Researcher: What surface does this minibinder cover on its target, the energy transducer TonB from an unclassified Rhodoferax?

Target: MSAKGTTLPSSQADYLSNPPPPYPPLSLRLNEQGKVVVRVLIGKDGLALDGNIAQSSGFDRLDRAALKAVMAWRYVPGTVDGQARDMWFDVPVHFKPPR

Starting binder: NPDAPLSPEENDLLDELMSASVDRRAAEILAENGLPPPEEVPGGFLQRLRFRVYEYFERYPEGWFERHAAEARRIAAARAQ

Folding the sequences together gives this model.
Amino acid sequence: MSAKGTTLPSSQADYLSNPPPPYPPLSLRLNEQGKVVVRVLIGKDGLALDGNIAQSSGFDRLDRAALKAVMAWRYVPGTVDGQARDMWFDVPVHFKPPR
Amino acid sequence: NPDAPLSPEENDLLDELMSASVDRRAAEILAENGLPPPEEVPGGFLQRLRFRVYEYFERYPEGWFERHAAEARRIAAARAQ
């Protein structure tokens, strides 16, 4: 249950169709992988207004790929007392080569 | 010097060129199999298809990486002029 009167943004509603960032081929070749956390300002209209890397994967190319993807995604905006509000939200992105 | 390590700009170009080749081939495979275009397939499916294309290019067309690296150097050199 969310905090009373406040709901957080979401990137995961089925209708959003947010594709994961494409794995950079050079990162695949160099065996770079890991988790990036992108801190994103989600606007009341569900668009990313600003963003930065909150937690680096340790590899700049992965961090940049995550940021680019997350900034292009669509979101369910956060609300306060049922009203959409601009709200910061942390979005984890994992780069792990598929088996 | 063609034997020198790639610069950061050349590496970014290389990654972009390889990504474009992988994306182009993935779209061809979808079309050849009567499947929707990349923007209409599930993202997880597209990512796995892209990975299979990448694996194929790394193994079968010998020199695929090297050809993209050479092109990245050429583009970077042209921009410096």

Modeller: It covers proline-rich loops and neighbouring helices bearing leucines and arginines. Every structure and binding outcome here comes from prediction, and none from measurement.

Researcher: The first trial is Asn11→Leu in binder helix 1, where the asparagine rests against target Leu26. What happens?

Modeller: The modelled interaction gets stronger, and this becomes the running best. Leu11 still meets Leu26, although binder Met18 loses that contact. A nonpolar side chain probably suits the target leucine better than an amide does.

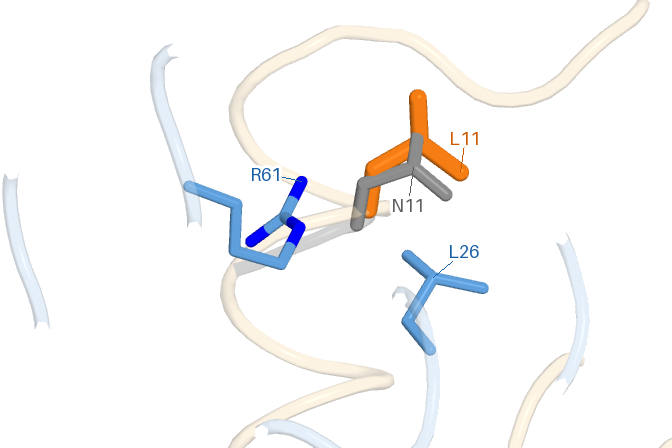
Asn11→Leu near target Leu26 and Arg61, with the old side chain gray, the new one orange and target residues blue. In every panel, a dashed line is a polar contact in that particular model; only those that persist from model to model count as bonds in the text.

Researcher: And Asp15→Ile/Arg50→Leu? Asp15 contacts target Pro24, Leu26 and Arg61 and hydrogen-bonds to Leu26's backbone, while Arg50 bonds to target Tyr23's backbone.

Modeller: Computed binding goes down sharply, so neither is kept. The binder cannot be placed reliably. Losing side chains that hydrogen-bond to the target backbone is a plausible cause, but their effects cannot be separated.

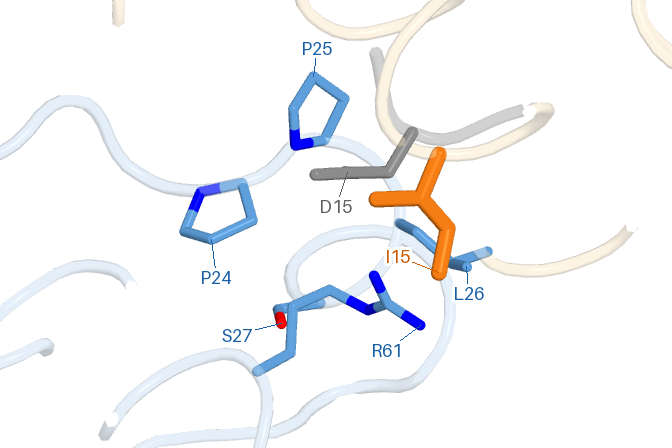
Asp15→Ile, overlaid on the earlier pose, with target Pro24, Pro25, Leu26, Ser27 and Arg61.

Researcher: What about Leu14→Asn? This helix 1 leucine only grazes target Leu26.

Modeller: It is predicted to weaken binding, and leucine stays. Asn14 makes no lasting target contact. The leucine may support the binder's own hydrophobic packing, which a polar residue would do poorly.

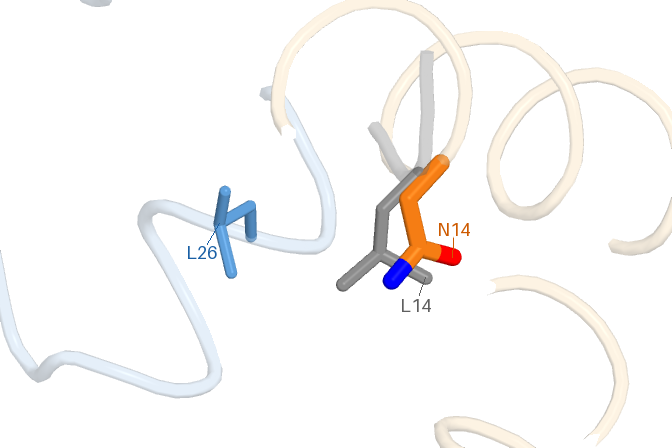
Leu14→Asn beside target Leu26.

Researcher: In helix 2, Phe51 lies against target Leu28, Pro97 and Pro98, and Glu58 forms a salt bridge with target Arg29. How does Phe51→Met/Glu58→Pro fare?

Modeller: The pair is predicted to destabilize the complex severely and is dropped. No dependable arrangement emerges. Methionine lacks the flat ring, while proline removes the charge and may distort the helix; either could be responsible.

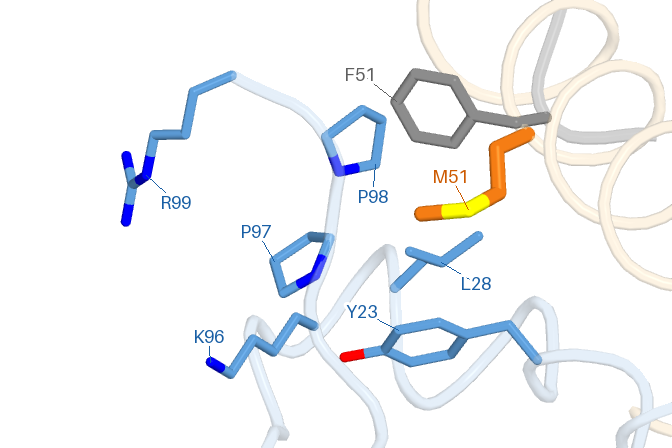
Phe51→Met among target Tyr23, Leu28, Pro97 and Pro98.

Researcher: Phe51→Ala/Phe65→Leu changes that ring again, plus one in helix 3 that leans on target Arg29. The result?

Modeller: The modelled interaction gets much weaker, leaving the running best unchanged. The binder's placement becomes uncertain. Both substitutions remove aromatic surface, and this trial alone cannot apportion the loss.

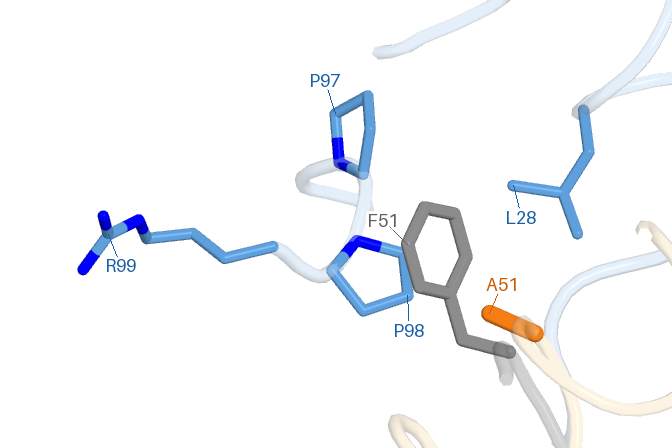
Phe51→Ala with target Leu28, Pro97, Pro98 and Arg99.

Researcher: What does Gly43→Val do, where helix 2 just brushes target Pro20?

Modeller: It is predicted to diminish binding greatly, so glycine remains. There is no trustworthy pose to explain why. A branched side chain might crowd Pro20 or strain a backbone shape that glycine permits.

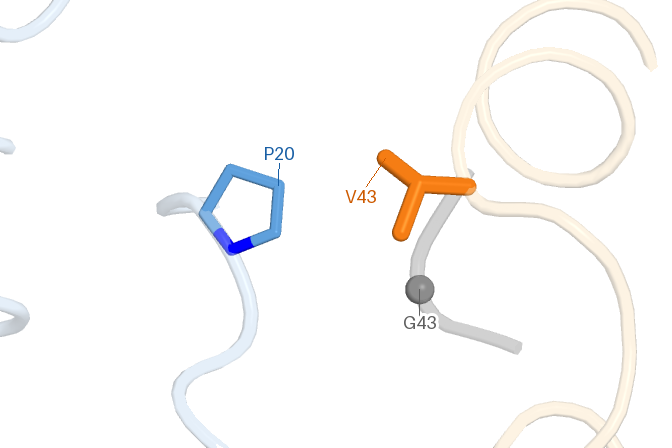
Gly43→Val next to target Pro20.

Researcher: And Leu14→Glu, back at the position skimming target Leu26?

Modeller: Computed binding falls steeply, and the substitution is discarded. The binder has no well-defined position. Asparagine and glutamate both point to a need for hydrophobic character here, with a charge probably harder to accommodate.

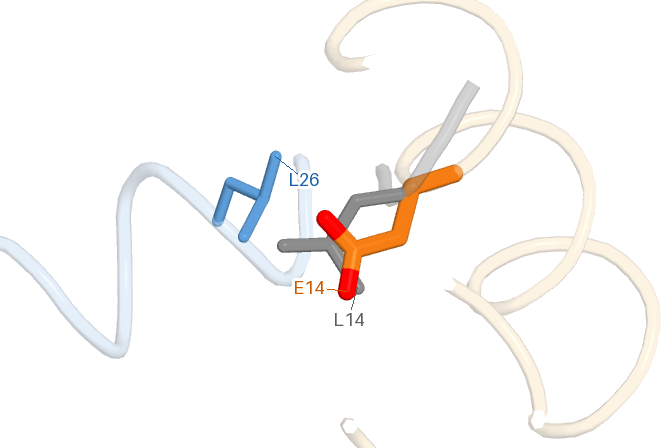
Leu14→Glu beside target Leu26.

Researcher: What about Phe51→Ala alone, replacing the ring against target Leu28, Pro97 and Pro98?

Modeller: It is predicted to weaken binding drastically, so Phe51 stays. Again the docking is unreliable. This substitution suffices without any change at binder position 65, suggesting that the ring is a hydrophobic anchor that a methyl group cannot replace.

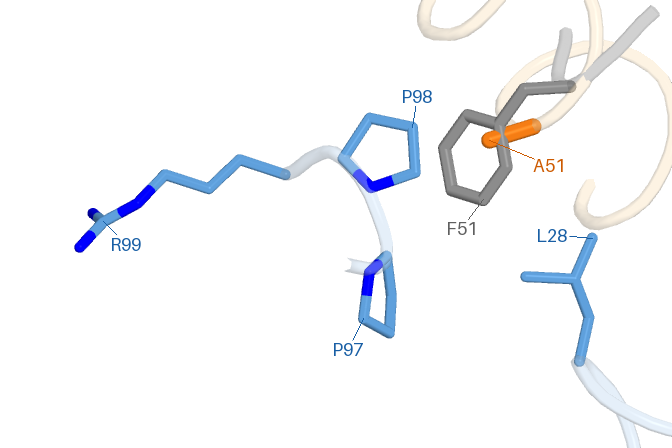
Phe51→Ala facing target Leu28, Pro97, Pro98 and Arg99.

Researcher: Met18 touches target Pro25, and Phe65 touches target Arg29. What comes of Met18→Glu/Phe65→Lys?

Modeller: A far weaker modelled interaction, and neither carries forward. The new contacts cannot be read with confidence. Glutamate would put charge against a nonpolar ring, and lysine could repel the arginine, but neither is tested alone.

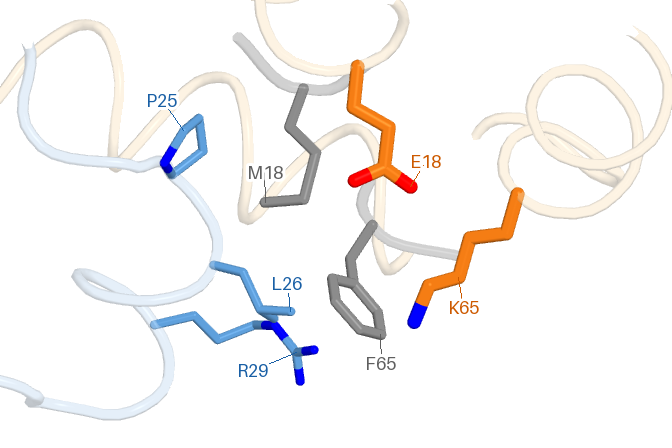
Met18→Glu/Phe65→Lys with target Pro25, Leu26 and Arg29.

Researcher: Next is Val22→Ile/Gln47→Trp. Val22 in helix 1 has no persistent target contact; Gln47 in helix 2 meets target Pro20 and hydrogen-bonds to Pro21's backbone.

Modeller: Computed binding goes up, and both join the running best. Ile22 reaches target Pro25, as does binder Asp15. Trp47 keeps glutamine's contacts and adds target Tyr23 and Pro98, although binder Arg50 loses its bond to Tyr23. The indole plausibly helps by spanning these rings while still donating a hydrogen bond, but isoleucine may contribute too.

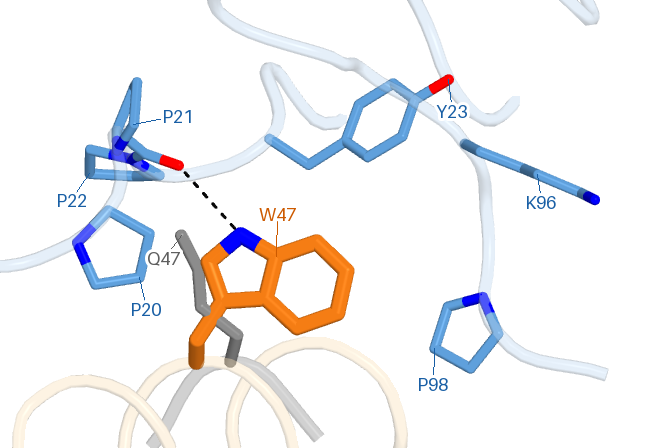
Gln47→Trp among target Pro20, Pro21, Tyr23 and Pro98.

Researcher: How about Ser19→Tyr/Glu58→Leu? Ser19 sits against target Pro25, and Glu58 pairs with target Arg29.

Modeller: Together they are predicted to destabilize the complex greatly, and both are dropped. Tyr19 contacts target Pro24 and Pro25, but binder Asp15 loses its hold on those prolines. Leu58 scarcely reaches Arg29, and binder Tyr54 stops resting against it. Crowding by tyrosine, the missing salt bridge or both could explain this.

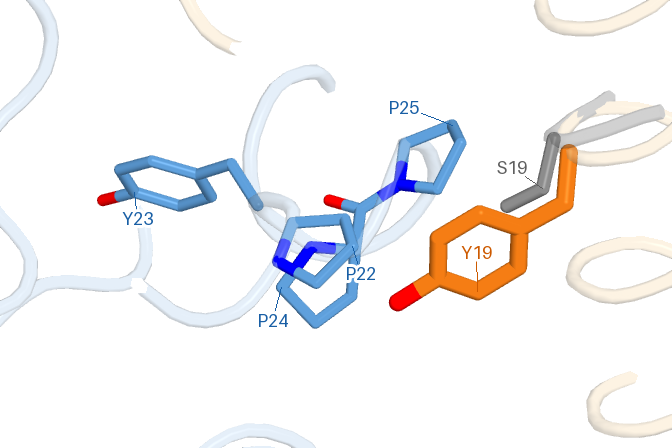
Ser19→Tyr near target Pro22, Tyr23, Pro24 and Pro25.

Researcher: And Trp47→Gln/Arg52→Gln? Trp47 spans target Pro20, Tyr23 and Pro98 and bonds to Pro21, while Arg52 lightly touches target Arg99.

Modeller: The modelled interaction gets weaker, so the running best stands. Gln47 retains Pro20 and the backbone bond but gives up Tyr23 and Pro98. Gln52 has no stable target partner, and binder Asp15 loses target Pro25. This fits a useful role for tryptophan without isolating it.

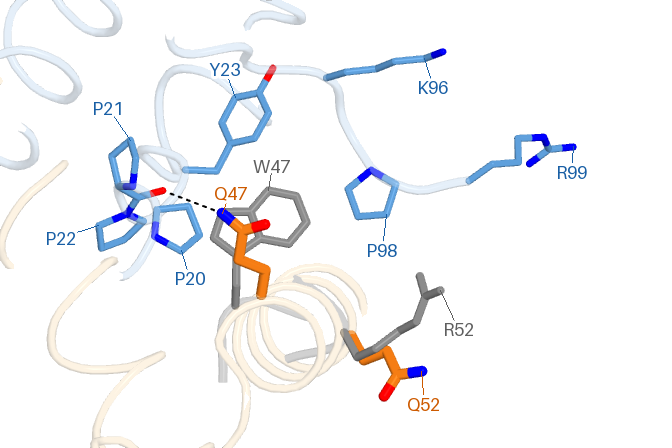
Trp47→Gln/Arg52→Gln with target Pro20, Pro21, Tyr23, Pro98 and Arg99.

Researcher: In helix 2, Arg48 makes marginal contact with target Pro98, as Arg52 does with target Arg99. What follows from Arg48→Tyr/Arg52→Glu?

Modeller: The pair is predicted to boost binding and enters the running best. Tyr48 lies against Pro98 and hydrogen-bonds to Arg99. Binder Glu52 and Glu55 form salt bridges with Arg99, and Phe51 trades target Pro97 for it. Replacing positive charges with an aromatic and an acid probably makes a better site for that arginine, though the credit cannot be divided.

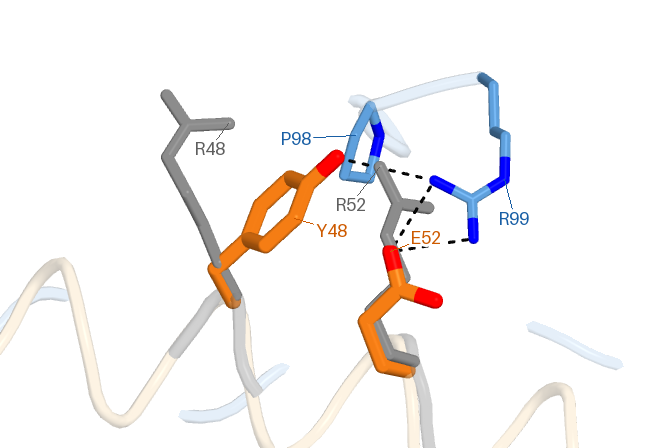
Arg48→Tyr/Arg52→Glu beside target Pro98 and Arg99.

Researcher: What does Glu58→Gln do at the salt bridge with target Arg29?

Modeller: Computed binding is essentially unchanged, and Glu58 is retained. Gln58 hydrogen-bonds to Arg29, and binder Met18 regains target Leu26. A polar partner may be enough here, something the earlier proline and leucine could not supply.

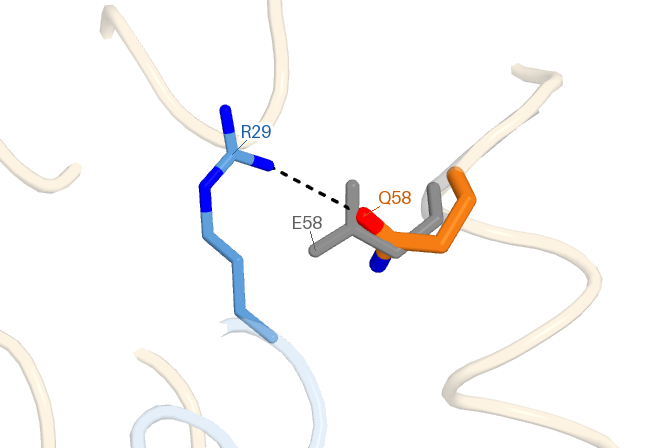
Glu58→Gln opposite target Arg29.

Researcher: And Glu55→Gln, where the glutamate bridges to target Arg99?

Modeller: That is predicted to diminish binding, so Glu55 stays. Gln55 makes no sustained target contact, and binder Tyr48, Phe51 and Glu52 all lose Arg99. The charge at position 55 seems to hold the arginine where the others can reach it.

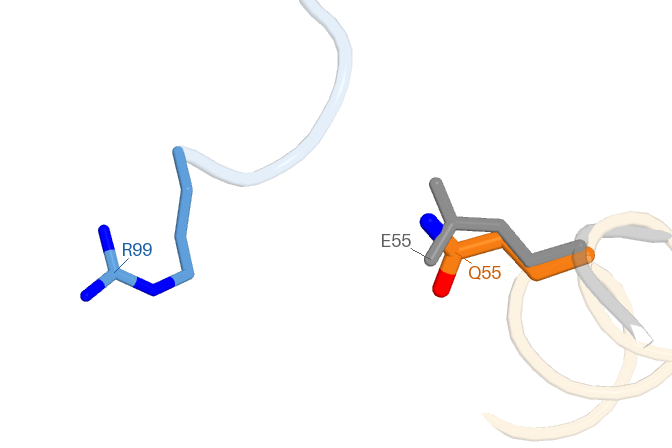
Glu55→Gln opposite target Arg99.

Researcher: What about Ser19→Gln, at the serine against target Pro25?

Modeller: The modelled interaction stays about level, and serine is kept. Gln19 also contacts Pro25, so the position apparently tolerates a longer, flexible side chain without gaining from it.

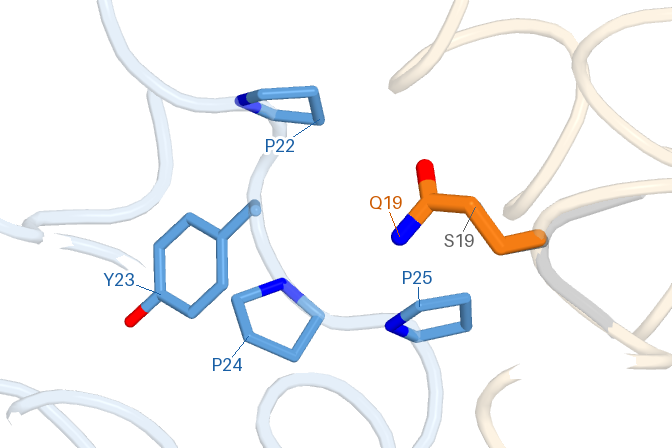
Ser19→Gln near target Pro22, Tyr23, Pro24 and Pro25.

Researcher: Which design is best overall?

Modeller: The one carrying Asn11→Leu/Val22→Ile/Gln47→Trp/Arg48→Tyr/Arg52→Glu. Its predicted binding is far stronger than the starting design's, and its interface is modelled with confidence.

Final binder: NPDAPLSPEELDLLDELMSASIDRRAAEILAENGLPPPEEVPGGFLWYLRFEVYEYFERYPEGWFERHAAEARRIAAARAQ

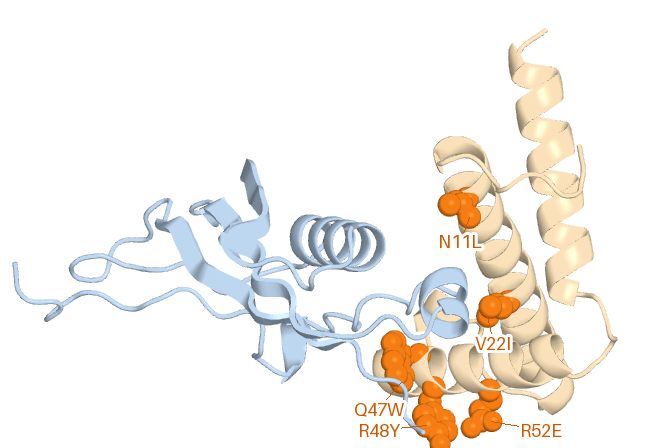
The final complex, with the target pale blue, the binder pale orange and side chains differing from the start as orange spheres.

Researcher: So what does this target want from a binder?

Modeller: The predictions favor nonpolar cover for its prolines and leucines, with polar partners for its arginines. On binder helix 1, that means Leu11 against target Leu26, and Met18 and Ile22 against target Pro25. Binder Asp15 bonds to the target backbone, while Asp12, never varied, pairs with target Arg61 and Arg64.

On helix 2, they favor aromatic Trp47, Tyr48 and Phe51 around target Pro98, and acidic Glu52 and Glu55 beside target Arg99. Single substitutions support Phe51 and Glu55; the others rest on paired changes. Target Arg29 accepts glutamate or glutamine at binder position 58, with binder Tyr54 and Phe65 alongside.

They disfavor alanine at binder position 51, polar residues at 14, valine at 43 and loss of the charge at 55. Less certainly, because the substitutions come in pairs, they argue against nonpolar replacements at 15, 50 and 58, tyrosine at 19, and charges at 18 and 65.